The surface this binder covers is mostly helical, with a strand along one edge. It mixes nonpolar and aromatic side chains with several acidic ones and an arginine, and belongs to an NTF2 fold immunity protein domain-containing protein from Idiomarina.

The target sequence, possibly one domain of that protein: MGQETSHETQSKMHAALSFYYAIYREDDLDAAKHFASERLSQLIEHYGSVSAVQRYVLNRYFDRVEISIDPSSFKQYLNRDDEQRVTLVFDGSYDGEMVKDRRDIVLVKEKNLWRVDQILDPRYRP

The starting design, an 86-residue minibinder: ESLLAKKLKKLAKVTKDKEIIAVLNKAIKDLPNMDEKELEKLREEVSKKLKHNKDPKVRLALAEFYAAYYFLRQVMRQERKARKRQ

A model of the two together, with the target as the first chain:
């Protein structure tokens, strides 16, 4: 992210990065739920552990990861005032091997705060 | 005053442990002069001390601290990468 744009864009980035790093770096599922929509929070609670969430909700394990948001994705997916699709870029490692990935997610605005709502299936991308 | 300093102050207001409050207050004072490595050490220490705290006010303040920290970290890393490509 080269330049700050708006308060709304920063809130979306805060939610996306904080959700993912709560799982991949903090090992703190409760912190992840603060950045998740009610629907995603209930799903996370169902699985009950960071490892299960990585496997069944995020569909990607990392031992170490750096995460960024593709800034062009804010414009690529024209969204409503309360919904935003963005692309996350992952650069990390698992089991001694480098892993790079991209994943689209959907953010929603709940109670005036942006939250991660849906992790999209990679097969939907051309 | 930075967003991260604001979140550390909020965290210091909601925790009741004097040792943790002292750590947070020192971090607030030192924050303008911290490099990326020092900020990561701060994140580790705050997380270790507070991630198991069950007080809802602490849980919220900690999550907001994480948001400010990881956003700042991303900005710092992107600025460093941009300078190296120049």
């Amino acid at each position: 992210m080269g330049q700050e744009t708006s308060h709304e864009t920063q809130s979306k980035m805060h939610a996306a990065l904080s959700f993912y790093y709560a799982i991949y770096r903090e090992d703190d599922l409760d912190a992840a739920k603060h950045f998740a929509s009610e629907r995603l929070s209930q799903l996370i609670e169902h699985y009950g552990s960071v490892s299960a969430v990585q496997r069944y909700v995020l569909n990607r394990y990392f031992d170490r990861v750096e995460i960024s948001i593709d800034p062009s994705s804010f414009k690529q997916y024209l969204n409503r005032d309360d919904e935003q699709r963005v692309t996350l870029v992952f650069d990390g490692s698992y089991d001694g091997e480098m892993v790079k990935d991209r994943r689209d997610i959907v953010l929603v605005k709940e109670k005036n705060l942006w939250r991660v709502d849906q992790i999209l299936d990679p097969r939907y991308r051309p | 005053e930075s967003l991260l300093a604001k979140k550390l102050k909020k965290l210091a207001k909601v925790t009741k442990d004097k040792e943790i409050i002292a750590v947070l207050n020192k971090a607030i004072k030192d924050l303008p002069n911290m490099d990326e490595k020092e900020l990561e050490k701060l994140r580790e220490e705050v997380s270790k001390k507070l991630k198991h705290n069950k007080d809802p006010k602490v849980r919220l303040a900690l999550a907001e601290f994480y948001a400010a920290y990881y956003f700042l970290r991303q900005v710092m890393r992107q600025e460093r990468k941009a300078r190296k490509r120049q």

The binder meets this surface with its third and fourth helices. Each step makes one substitution in the running best, which at first is the starting design, and is compared with it. All the structures and binding effects described here come from computational prediction rather than measurement.

The first step, Tyr70→Arg, is predicted to destabilize the complex greatly. From helix 4, the binder's Tyr70 lies against the target's Tyr21, Arg25 and Glu26 and hydrogen-bonds to that glutamate. The arginine variant cannot be placed reliably, so its contacts are unknown. A flexible, charged chain is probably a poor stand-in for the broad face of a ring.

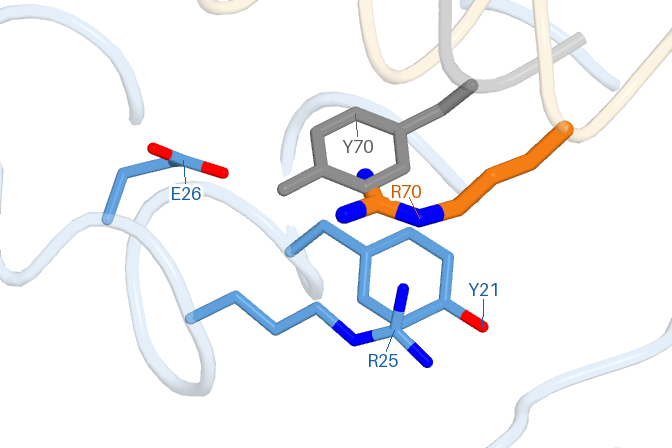
Tyr70→Arg, with the old side chain in gray, the new one in orange, and the target's Tyr21, Arg25 and Glu26 in blue. The close-ups each come from a single predicted structure, whose polar contacts are dashed; a bond that most other predictions lack is treated as absent in the text.

With Tyr70→Asp, the design is predicted to bind far more weakly. Again, no trustworthy model of the complex emerges. Aspartate might in principle pair with the target's Arg25, but it is much shorter than tyrosine and could also repel the neighboring Glu26. The binder keeps Tyr70.

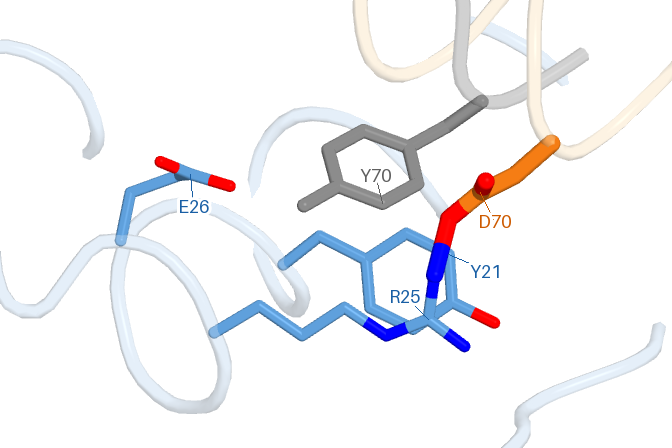
Tyr70→Asp beside the target's Tyr21, Arg25 and Glu26.

One turn along helix 4, Gln74→Tyr is computed to be favorable. Glutamine rests only on the target's Leu17, whereas tyrosine also reaches its Met13 and Ser68, so the ring likely helps by covering more surface. Nearby, the binder's Arg77 gains a hydrogen bond to the backbone of target Ile67, while binder Arg73 loses its salt bridge to target Glu66. This design becomes the running best.

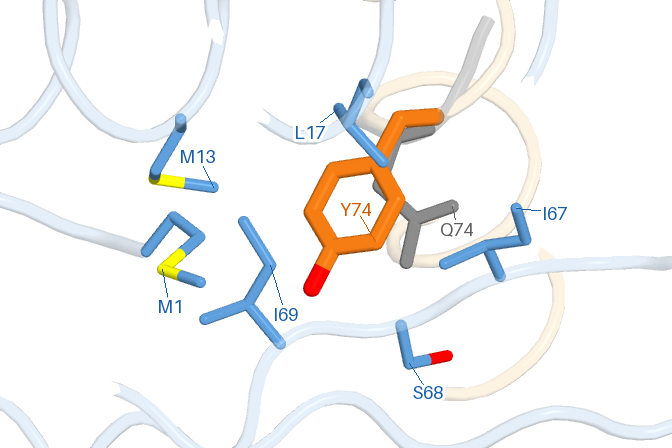
Gln74→Tyr among target residues including Met13, Leu17 and Ser68.

Leu62→Lys, earlier in the same helix, is predicted to stabilize the complex. Leucine only grazes the target's Asp28, but lysine forms a salt bridge with it, plausibly a better match for an acidic loop. Elsewhere, binder Arg59 gives up its own bridge to that aspartate, and binder Lys51 loses a hydrogen bond to the backbone of target Glu26. The binder's Tyr70 gains a hydrogen bond to target Arg25, and binder Arg73 pairs with target Glu66 again. Lys62 is carried forward.

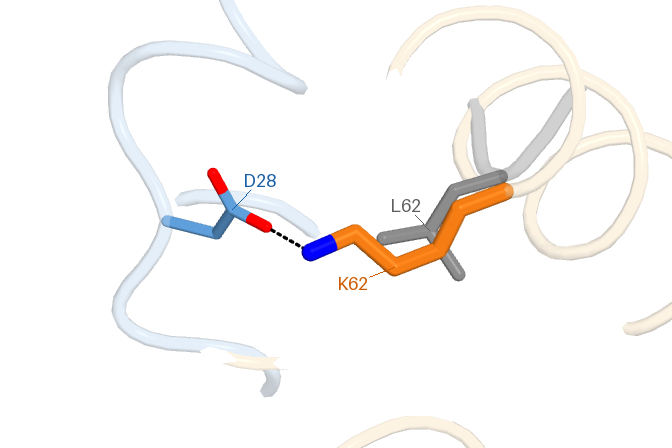
Leu62→Lys next to the target's Asp28.

The next step, Tyr74→Val, is computed to be strongly unfavorable. In the running best, the tyrosine covers the target's Met13, Leu17 and Ser68 and hydrogen-bonds to the backbone of its Ile69. Valine retains only Leu17, and neighboring polar contacts rearrange. It appears too short to span the gap from the target's helix to its strand, and its branched shape is generally less comfortable in a helix. Tyr74 stays.

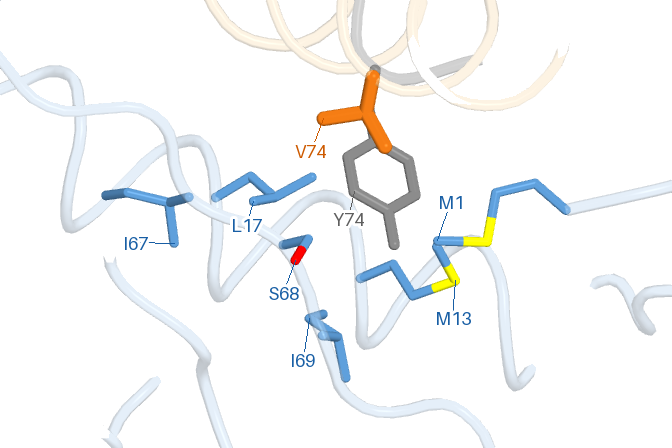
Tyr74→Val with target residues including Met13, Leu17, Ser68 and Ile69.

Ala63→Tyr gives a design predicted to bind more tightly. This helix 4 alanine touches the target's Ala31, His34 and Phe35, and tyrosine preserves those contacts while extending to its Asp30. The site seems to have room that a methyl group leaves unused. Among other adjustments, binder Ala67 settles against target His14 and binder Leu60 leaves target His34. Tyr63 joins Lys62 and Tyr74 in the running best.

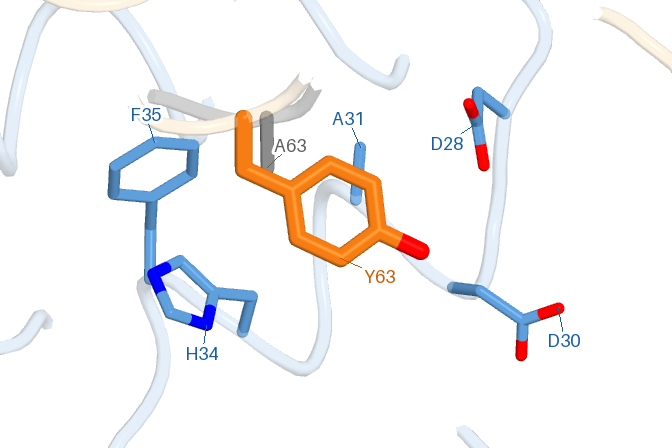
Ala63→Tyr with the target's Asp28, Asp30, Ala31, His34 and Phe35.

On helix 3, Glu40→Leu is predicted to destabilize the complex severely. The glutamate forms a salt bridge with the target's Arg25, which leucine cannot replace. The binder shifts, leaving the leucine just brushing target Glu66, and binder Arg43 switches partners from target Glu26 to that same Glu66. This suggests that the original charge pair helps hold helix 3 in position. Glu40 is retained.

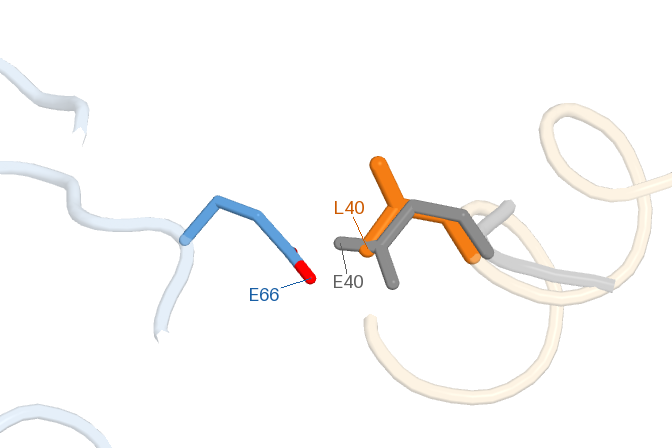
Glu40→Leu near the target's Glu66, with the old binder laid onto the new pose.

Tyr74→Thr is computed to be unfavorable. The tyrosine in the current running best touches the target's Met1, Met13, Leu17 and Ser68 and still bonds to the backbone of its Ile69. Threonine, like valine, reaches only Leu17. A hydroxyl on a short side chain apparently cannot do the work of one carried at the end of a ring, and the substitution is dropped.

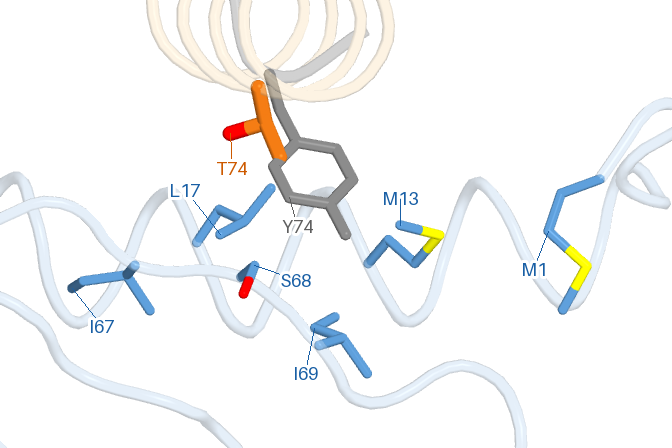
Tyr74→Thr among target residues including Met1, Met13, Leu17 and Ile69.

The Glu40→Phe variant is predicted to bind much more weakly. Phenylalanine makes only glancing contact with the target's Arg25, in place of the salt bridge. The binder moves: its Glu44 takes up that arginine, and its Lys62 trades target Asp28 for target Glu26. Since both nonpolar replacements displace the binder, the negative charge is probably what matters at position 40, and the glutamate remains.

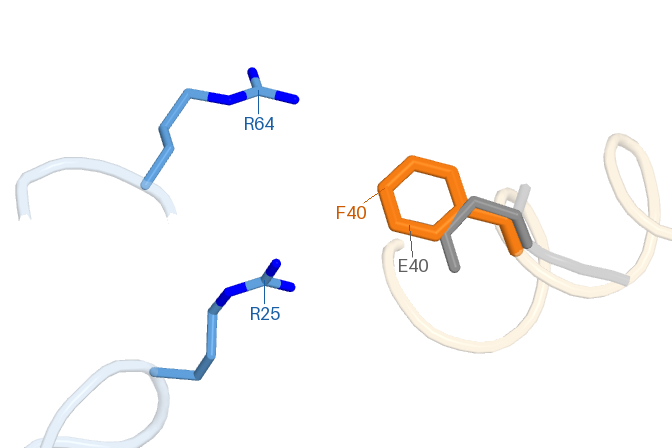
Glu40→Phe with the target's Arg25 and Arg64, the old binder superimposed on the new pose.

Arg77→Lys leaves predicted binding about the same. At this end of the helix 4 contact surface, arginine both leans on the target's Glu66 and forms a salt bridge with it. Lysine keeps the contact without the bridge, while binder Arg73 gains a hydrogen bond to target Tyr21. Either the bridge contributes little or the new bond offsets its loss. The running best keeps Arg77.

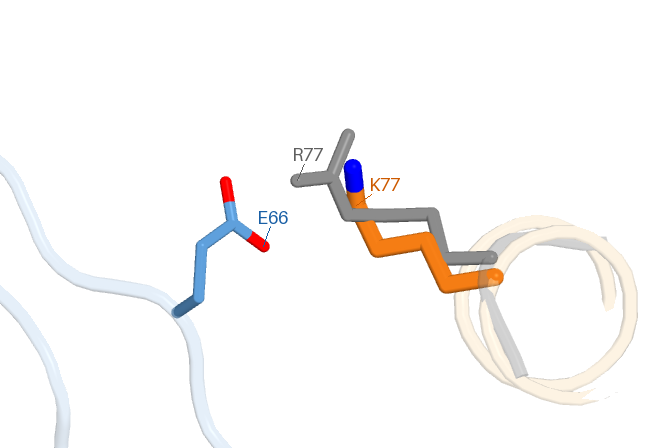
Arg77→Lys beside the target's Glu66.

Toward the other end of helix 4, Arg59→Leu is computed to be roughly neutral. The arginine now lies against the target's Asp30 in a salt bridge, whereas leucine finds no lasting partner on the target. The contacts do not explain why this costs so little, though salt bridges exposed to water often add little net stability. The substitution is not kept.

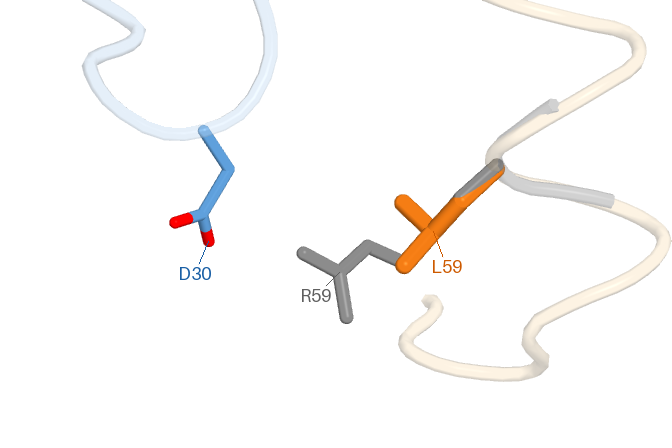
Arg59→Leu beside the target's Asp30.

Ala67→Lys is predicted to leave the stability of the complex essentially unchanged. Both side chains touch the target's His14 and Phe35 from the middle of helix 4, and in the variant binder Tyr70 adds a hydrogen bond to target Arg25. Lysine's hydrocarbon stem may simply supply the contact that alanine already makes. Ala67 stays in place.

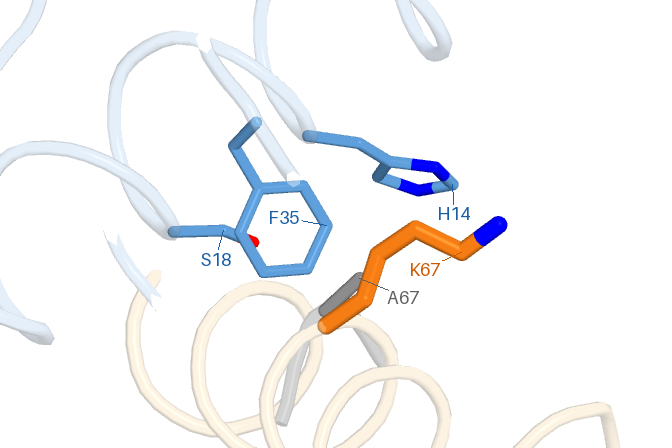
Ala67→Lys with the target's His14, Ser18 and Phe35.

With Phe71→Leu, also on helix 4, the design is predicted to bind more weakly. Phenylalanine spreads across the target's Gln10, Met13 and His14, while leucine loses the histidine. Both are hydrophobic, so the ring's greater reach and flat shape are the likely difference. Phe71 is retained.

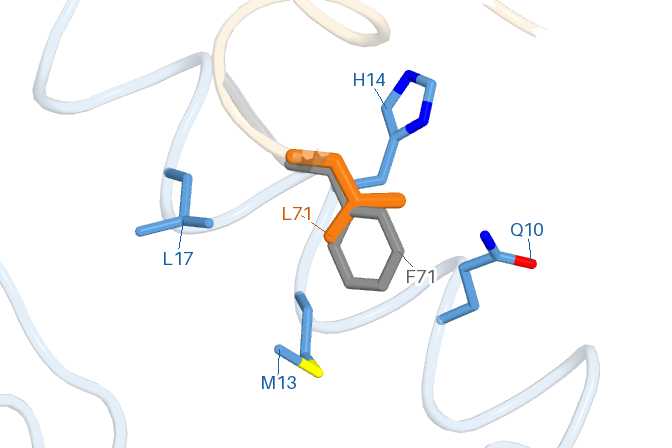
Phe71→Leu against the target's Gln10, Met13, His14 and Leu17.

Tyr70→Asn is computed to be highly unfavorable. The ring's contacts with the target's Tyr21, Arg25 and Glu26 disappear, and asparagine touches target Leu17 from a displaced binder. The salt bridges from binder Arg43 to target Glu26 and from binder Arg59 to target Asp30 also break. Asparagine is neutral, which suggests that added charge alone does not account for the earlier results here. The running best is unchanged.

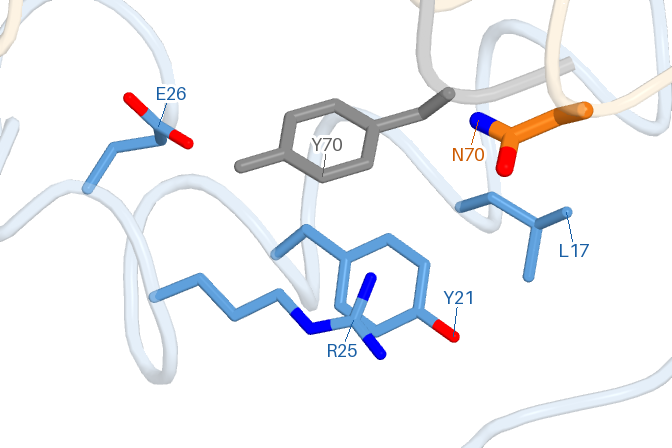
Tyr70→Asn with the target's Leu17, Tyr21, Arg25 and Glu26, the old binder overlaid on the new pose.

Tyr70→Gln is predicted to destabilize the complex by a wide margin. Glutamine is longer than asparagine and could in principle hydrogen-bond to the target's Glu26, as tyrosine does, yet the variant has no dependable modelled position. The common thread at position 70 seems to be loss of a rigid ring that both packs and positions a hydrogen bond. Tyrosine stays.

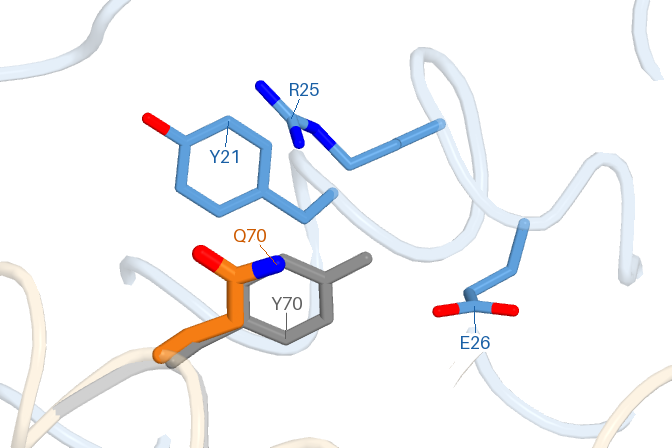
Tyr70→Gln with the target's Tyr21, Arg25 and Glu26, the variant laid onto the earlier design's pose.

Back on helix 3, Arg43→Tyr is computed to be unfavorable. Although close to the like-charged target Arg25, the arginine rests on target Glu26 and forms a salt bridge with it. Tyrosine lies against Arg25 instead. The binder's Ser47 and Tyr66 lose their hydrogen bonds to target Glu26, and binder Lys62 parts from target Asp28. A new hydrogen bond from binder Glu64 to target His34 apparently cannot make up for this, and Arg43 is kept.

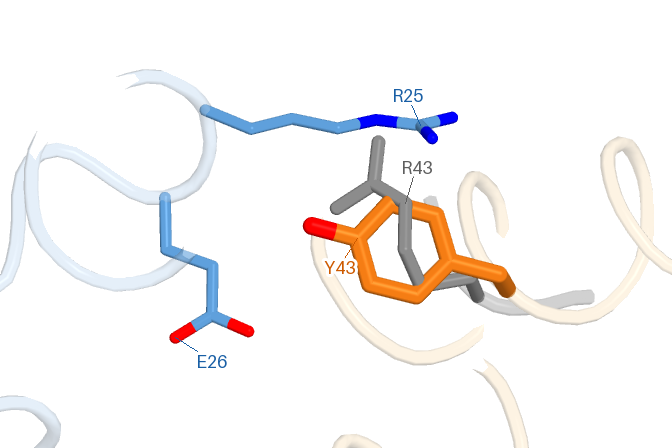
Arg43→Tyr beside the target's Arg25 and Glu26.

Tyr63→Asp yields a design predicted to bind more weakly. Where tyrosine covers the target's Asp30, Ala31, His34 and Phe35, aspartate touches only Ala31 and brings a negative charge close to target Asp28. Lost packing and repulsion probably both contribute, and the running best keeps Tyr63.

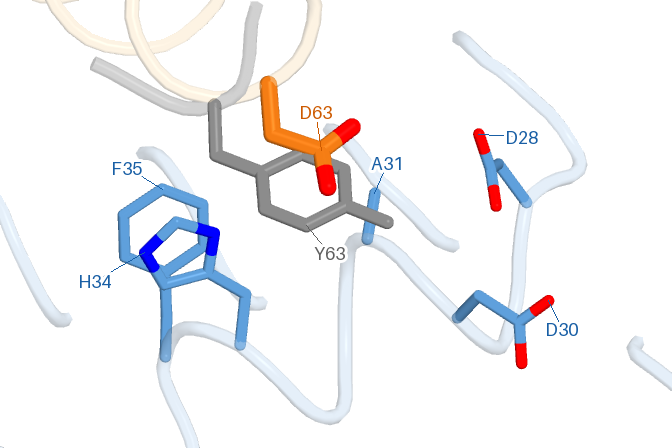
Tyr63→Asp with the target's Asp28, Asp30, Ala31, His34 and Phe35.

Tyr66→Trp is computed to make little difference. This helix 4 tyrosine sits on the target's Glu26 and Ala31 and hydrogen-bonds to the glutamate. Tryptophan keeps the packing and extends it to target Asp28 but lacks the hydrogen bond, and binder Ala67 loses touch with target His14. The gains and losses may roughly cancel. Tyr66 remains.

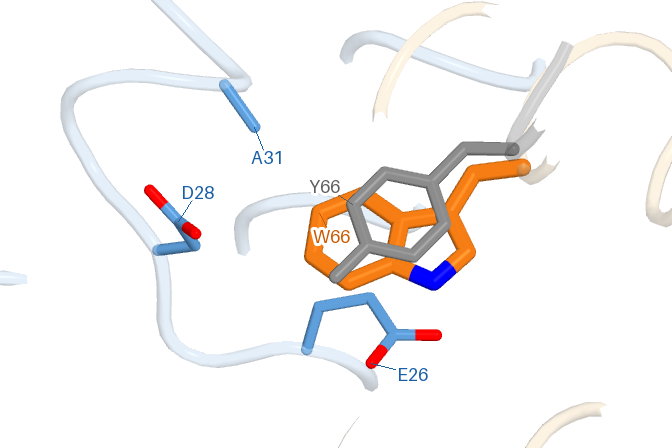
Tyr66→Trp against the target's Glu26, Asp28 and Ala31.

The best design overall carries Leu62→Lys, Ala63→Tyr and Gln74→Tyr. It is predicted to bind far more tightly than the starting design, and its interface is modelled with confidence.

Its sequence: ESLLAKKLKKLAKVTKDKEIIAVLNKAIKDLPNMDEKELEKLREEVSKKLKHNKDPKVRLAKYEFYAAYYFLRYVMRQERKARKRQ

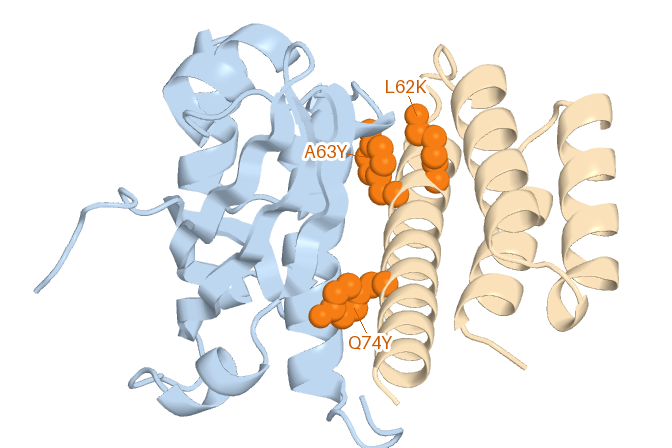
The whole final complex, with the target in pale blue, the binder in pale orange, and side chains that differ from the start as orange spheres.

Against this target, the predictions favor a row of aromatic side chains along binder helix 4. Tyr70 appears central, lying on the target's Tyr21, Arg25 and Glu26, and every charged or amide replacement tried is computed to be very costly. Binder position 74 favors a tyrosine that reaches from the target's Met13 and Leu17 to its strand, and position 63 favors another over the target's Ala31, His34 and Phe35. At binder position 71, phenylalanine is preferred to leucine, while position 66 accepts either tyrosine or tryptophan.

Around those rings, the predictions favor matched charges: binder Glu40 for target Arg25, binder Arg43 for target Glu26, and binder Lys62 for target Asp28. Binder positions 59, 67 and 77 look more forgiving, though each has been tested with only one alternative. The changes to avoid, by these predictions, are shrinking the rings at 63, 70, 71 or 74, trading the charges at 40 or 43 for nonpolar or aromatic side chains, and placing an acid next to the target's Asp28.